Side-chain swaps in a minibinder against an EthD domain-containing protein

The target was an EthD domain-containing protein.

Target sequence: MSTSESSSSPGKWTNGIKLSIYFKKKDALNDEQFSQYYANIHAALAGPVLLRHGCISYTQFHCMSDKARPSVATIFGPDALSPHNPMQVMPYDGCSSFVFASLQDAQGFFKDPETVSVLASDSLTFTDPATMQVTIGYELVAIHDGHAQHN

Starting binder sequence: MTYEEYLKQLLANNFDPKIIKEAYEIIAKGYPDLTKEEIEKIIEDKEEFIIRNSEKQFKEAQK

All structures and outcomes described here came from computational prediction and assessment of the interface, not from measurement.

The first mutant combined F15A and F49L. The binder's Phe15, in helix 1, had rested on target Ile41, and its Phe49, in helix 3, on target Leu45, Val49, Glu114 and Val118. The pair scored below the starting design and was dropped. Ala15 made no stable contact and Leu49 kept only Val118. Both swaps removed nonpolar surface, which probably outweighed gains elsewhere, including a hydrogen bond from binder Asn53 to target Glu114.

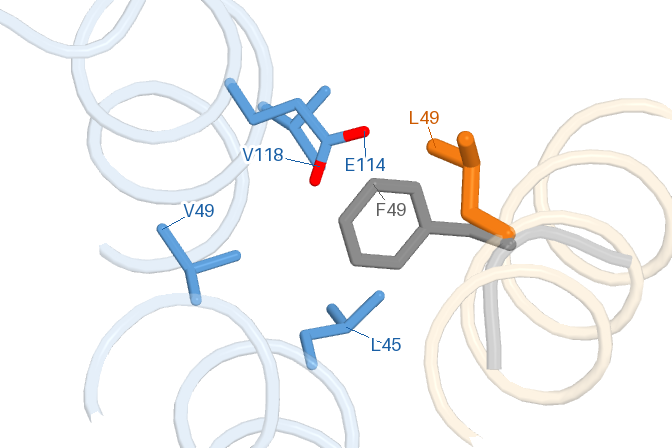
F49L beside target Leu45, Val49, Glu114 and Val118, with the old side chain in gray, the new one in orange and target residues in blue. These views use one predicted model apiece and draw its polar contacts as dashes; a bond that most other predictions lack is treated as absent in the text.

Next came G30A in helix 2 with K56I in helix 3, replacing residues that only grazed target Lys26 and Arg52, respectively. This mutant scored far below the starting design. It could not be placed reliably on the target, so no contacts were available to explain the loss.

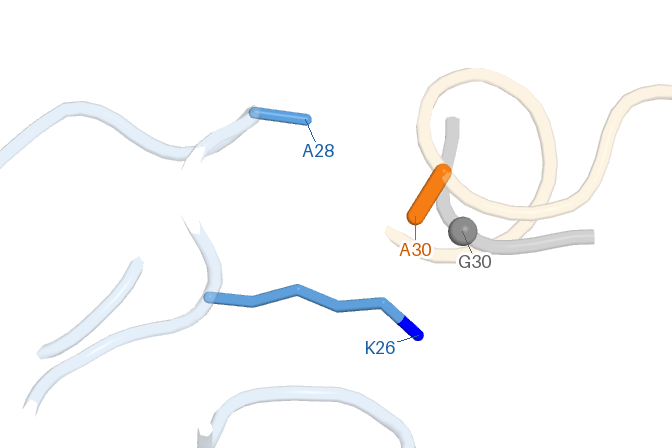
G30A near target Lys26 and Ala28, with the mutant superimposed on the earlier pose.

G30A was then made alone, again replacing the glycine that skirted target Lys26. It scored above the starting design and became the working design. Ala30 packed against target Lys26 and Thr125, while binder Ile27, Lys29 and Tyr31 gained contacts and Phe15 loosened its own. The added methyl group probably filled a small gap and steadied the helix. The preceding loss therefore pointed to K56I, alone or in combination with G30A.

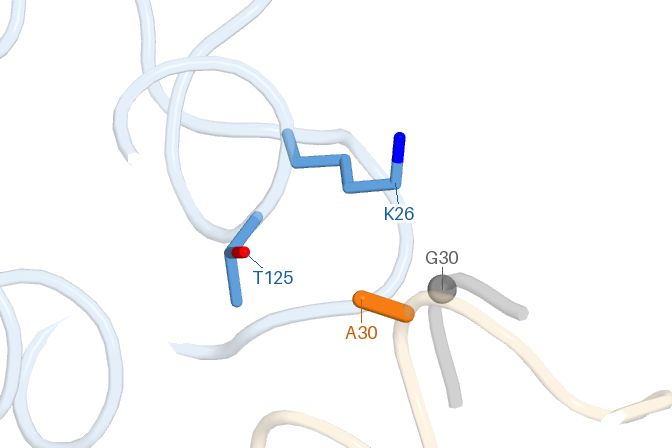
G30A with target Lys26 and Thr125.

I26R and Y31F were introduced together. Binder Ile26, in helix 2, had lain against target Leu29, Gln33 and Tyr37, and the binder's loop residue Tyr31 had touched target Thr125 and hydrogen-bonded to its backbone. The result scored far below the working design. The binder adopted a different pose, with Arg26 forming a salt bridge to target Glu114 and Phe31 meeting target Ala44 and Gly47. A charge in the largely nonpolar site of Ile26 may have displaced the helix, although that swap was not isolated.

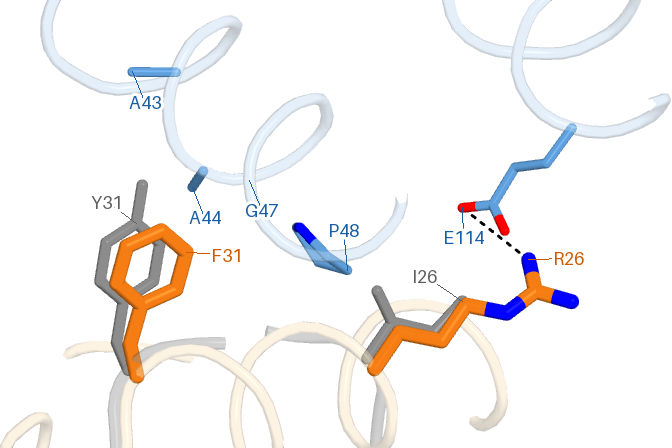
I26R and Y31F among target Ala43, Ala44, Gly47, Pro48 and Glu114, with the old binder superimposed on the new pose.

Another mutant paired N14Q with I27V. The binder's Asn14, in helix 1, had been at the edge of contact with target Ala44, and its Ile27, in helix 2, had leaned on target Tyr37. Together the swaps scored far below the working design. No dependable pose emerged, leaving unexplained why two conservative changes cost so much.

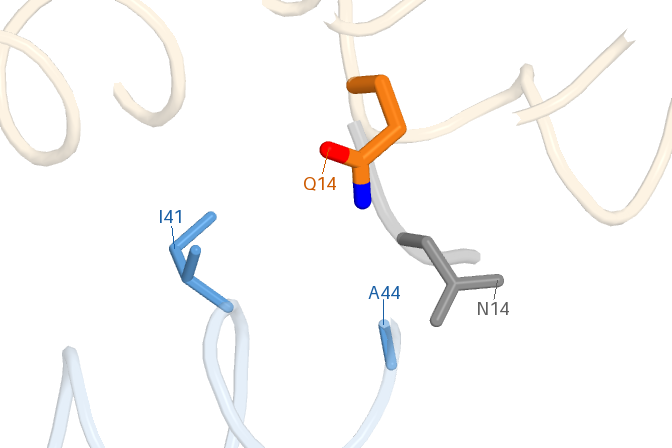
N14Q near target Ile41 and Ala44, with the mutant overlaid on the earlier pose.

F15V and K46H replaced a phenylalanine that now only brushed target Ile41 and a helix 3 lysine that lay on target Leu45 and formed a salt bridge with target Asp122. This mutant also scored far below the working design, and its placement was uncertain. Histidine, being shorter and mostly neutral, would be unlikely to preserve the salt bridge, but the valine may have contributed too.

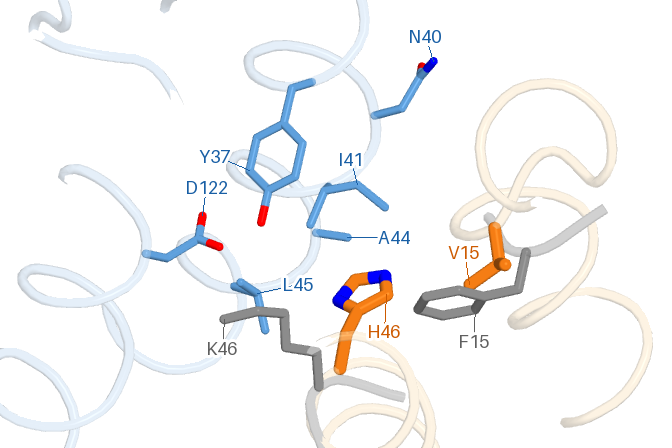
K46H and F15V overlaid on the earlier pose, with target Tyr37, Ile41, Leu45 and Asp122.

The single swap F49Q exchanged the ring that spanned target Leu45, Val49, Glu114 and Val118 for an amide. It scored below the working design. Binder Gln49 and Asn53 both hydrogen-bonded to target Glu114, but position 49 lost its aliphatic partners. As with the earlier leucine, the replacement apparently could not cover this hydrophobic patch as phenylalanine did.

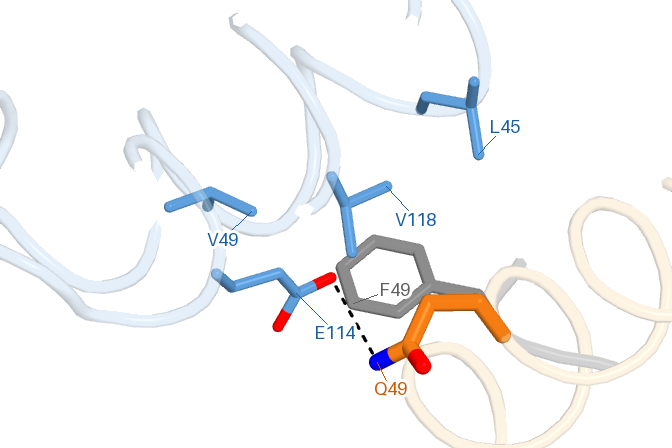
F49Q with target Leu45, Val49, Glu114 and Val118.

E22L was tested with Q57E. Binder Glu22, in helix 2, had scarcely reached target Gln36, whereas binder Gln57, in helix 3, had contacted target Pro48 and Leu51. The mutant scored about level with the working design and was not kept. Leu22 settled against target Gln33 and Gln36, while Glu57 retained only Pro48, so gains and losses in packing may have canceled.

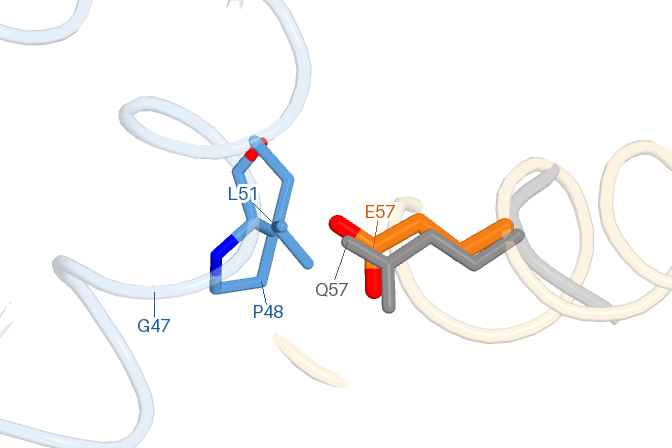
Q57E with target Gly47, Pro48 and Leu51.

I27F and K29E both altered helix 2 of the binder. Ile27 had touched target Tyr37, and Lys29 had lain along target Ala28 and Leu29, hydrogen-bonding to the Ala28 backbone and to target Gln33. The combination scored far below the working design and gave no trustworthy pose. Crowding by the new ring and the loss of lysine's hydrogen-bond donor were both plausible causes.

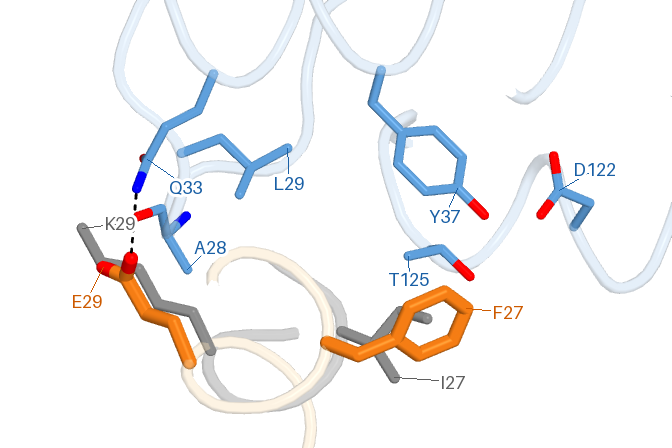
K29E and I27F with target Ala28, Leu29, Gln33, Tyr37, Asp122 and Thr125.

Q57V alone replaced the glutamine lying on target Pro48 and Leu51. This swap scored below the working design. Val57 kept both partners, and the only lost contact, between binder Lys29 and target Leu29, lay elsewhere. The contacts offered no clear explanation.

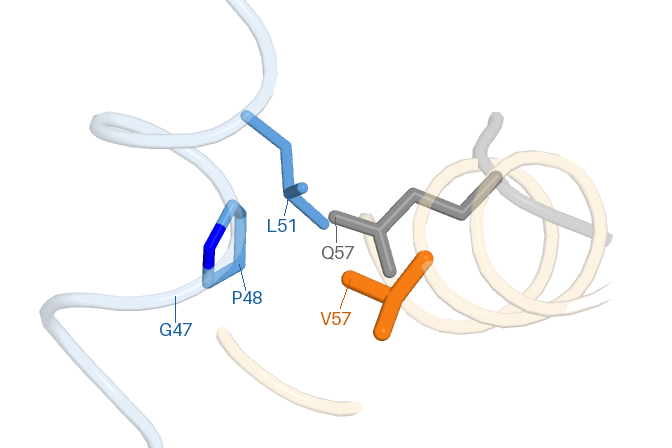
Q57V with target Gly47, Pro48 and Leu51.

I27T and K29T put threonine in place of the isoleucine on target Tyr37 and the lysine that engaged target Ala28, Leu29 and Gln33. The mutant scored about the same as the working design, which was retained. Thr27 made only marginal contact, and Thr29 kept the packing without the hydrogen bonds. Renewed contact between binder Phe15 and target Ile41, and a hydrogen bond from binder Lys46 to target Tyr37, may have compensated.

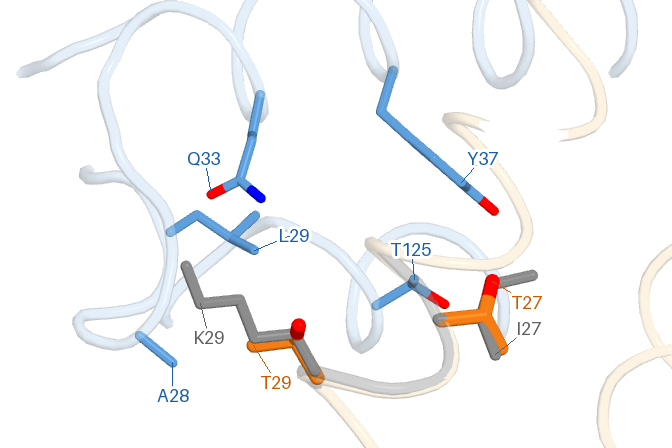
K29T and I27T with target Ala28, Leu29, Gln33, Tyr37 and Thr125.

D16G and Y31F changed two loop residues of the binder. Asp16 had made no lasting contact, while Tyr31 had packed against target Thr125 and bonded to its backbone. The pair scored above the working design, and both swaps were carried forward. Phe31 gave up the hydrogen bond but covered target Leu124 as well as Thr125. Gly16 stayed off the target, although its neighbor Phe15 regained target Ile41. A more nonpolar ring, a more flexible loop or both may have helped. The result also made I26R the likelier cause of the earlier change in pose.

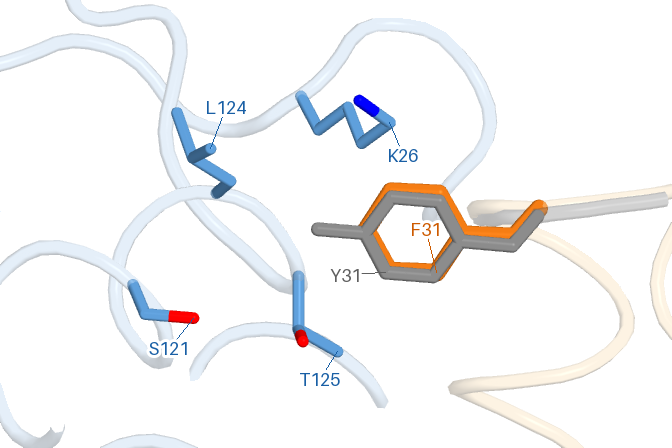
Y31F with target Lys26, Ser121, Leu124 and Thr125.

F15M and K46Q followed, replacing the ring on target Ile41 and the lysine that touched target Leu45 and paired with target Asp122. They scored below the working design. Met15 hardly reached Ile41. Gln46 stayed on Leu45 and hydrogen-bonded to target Tyr37 and Asp122, and binder Arg52 gained a salt bridge to target Glu114. These additions seemingly failed to offset the loss of the ring, the original charge pair or both.

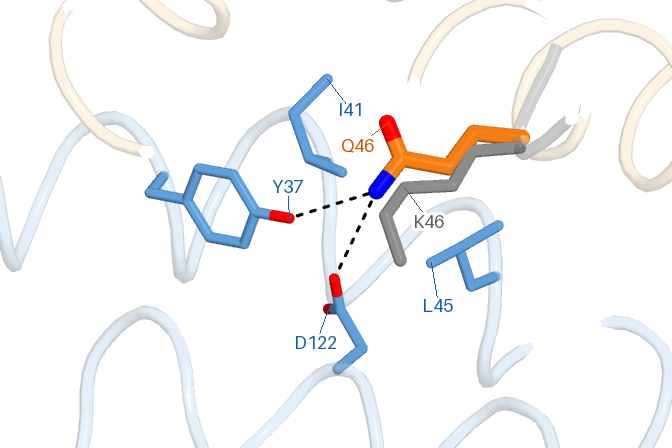
K46Q with target Tyr37, Ile41, Leu45 and Asp122.

K46E, made alone, reversed the charge of the same lysine beside target Leu45 and Asp122. It scored far below the working design. Glu46 still touched Leu45 and formed a hydrogen bond with target Tyr37, but its carboxylate sat close to that of Asp122. Turning attraction into repulsion was the likely cause, consistent with the losses in both earlier mutants that removed this lysine.

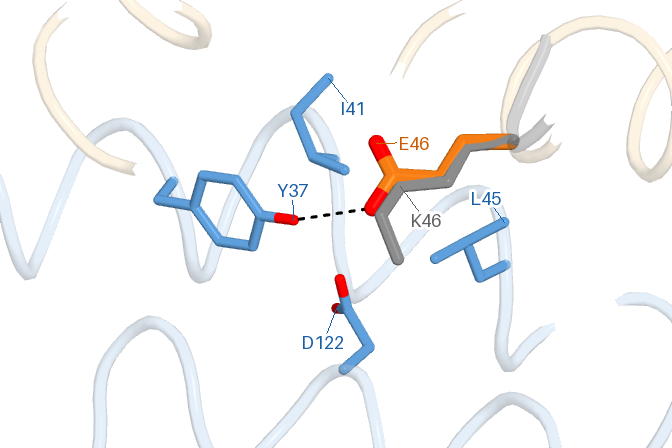
K46E with target Tyr37, Ile41, Leu45 and Asp122.

A23V was combined with Q57V. In the working design, Ala23 of helix 2 touched target Ile41, and Gln57 now made only glancing contact with target Pro48 and Leu51. This mutant scored above the working design and replaced it. Val23 remained on Ile41, Val57 packed against both Pro48 and Leu51, and binder Asn14 traded its contact with target Ala44 for a hydrogen bond to the backbone of target Asn40. Fuller nonpolar packing was a plausible reason. Because Q57V alone had lowered an earlier design, the gain may have come from Val23 or depended on the changed background.

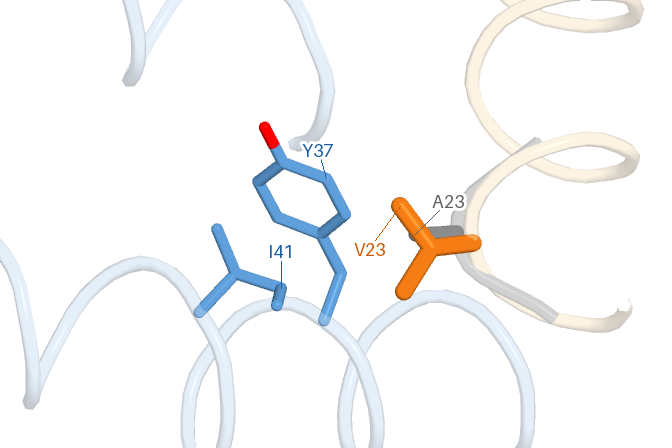
A23V with target Tyr37 and Ile41.

I26L and K46P replaced the isoleucine on target Leu29, Gln33 and Tyr37 and the lysine on target Leu45 and Asp122. The pair scored far below the working design, with no reliable placement on the target. Proline could not supply the salt bridge and probably disrupted helix 3, while the effect of the leucine could not be separated.

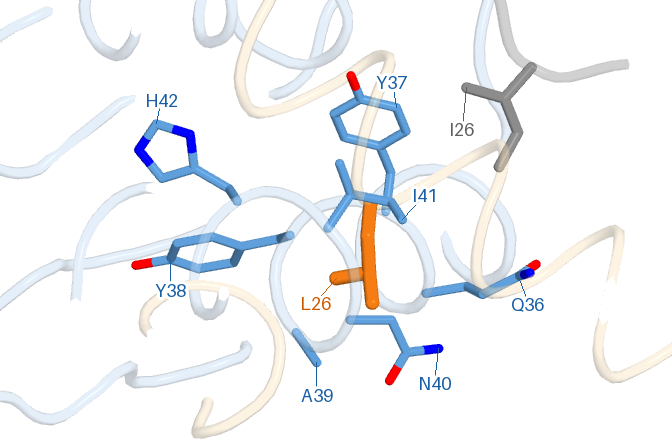
I26L beside target residues Gln36 through His42, with the mutant superimposed on the earlier pose.

N14L and T35S exchanged the asparagine bonded to the backbone of target Asn40 and a loop threonine with no persistent contact. The mutant scored roughly even with the working design and was set aside. Leu14 rested against Asn40, perhaps substituting packing for the hydrogen bond. Ser35 remained off the target, and binder Val57 lost target Leu51.

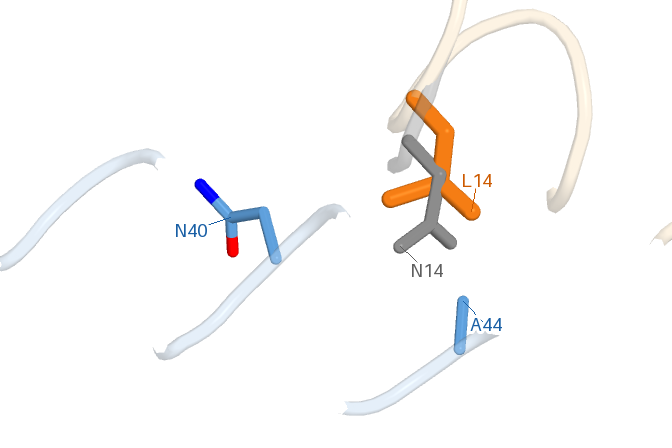
N14L with target Asn40 and Ala44.

The best design overall carried D16G, A23V, G30A, Y31F and Q57V. It scored far above the starting design, and its interface was predicted with confidence.

Final binder sequence: MTYEEYLKQLLANNFGPKIIKEVYEIIAKAFPDLTKEEIEKIIEDKEEFIIRNSEKVFKEAQK

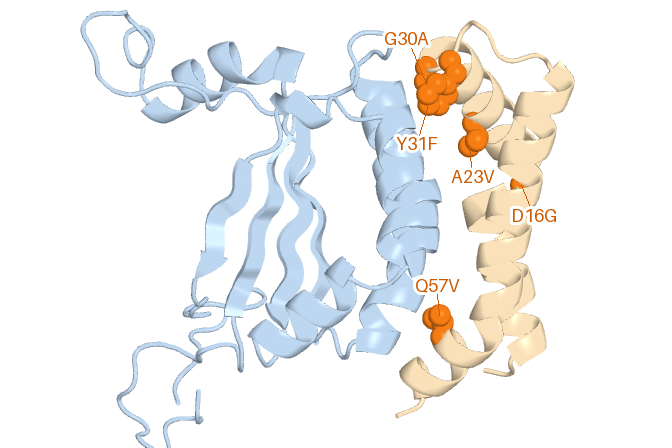
The whole final complex, with the target in pale blue, the binder in pale orange and the side chains that differ from the start as orange spheres.

Taken together, the predictions favored a largely nonpolar face on binder helices 2 and 3, supported by a charge pair. In helix 3, single swaps gave the clearest evidence for a positive Lys46 opposite target Asp122 and an aromatic Phe49 over target Leu45, Val49 and Val118. Binder Ile50, Asn53 and Val57 extended this surface across target Ala44, Pro48 and Leu51, although valine at 57 showed no benefit alone.

In helix 2, the predictions favored alanine over glycine at 30, against target Lys26 and Thr125. The best design also placed aliphatic side chains at 23, 26 and 27 around target Leu29, Tyr37 and Ile41, with Lys29 donating hydrogen bonds nearby. Binder Phe15 and Phe31 flanked the helix, on target Ile41 and Leu124, respectively. Apart from position 30, these preferences rested on paired swaps.

The predictions argued most directly against an acidic residue at binder position 46 and a polar one at 49, where new hydrogen bonds did not make up for lost charge pairing or packing. With less certainty, they also disfavored arginine at 26, isoleucine at 56, proline within helix 3, and phenylalanine at 27 together with glutamate at 29.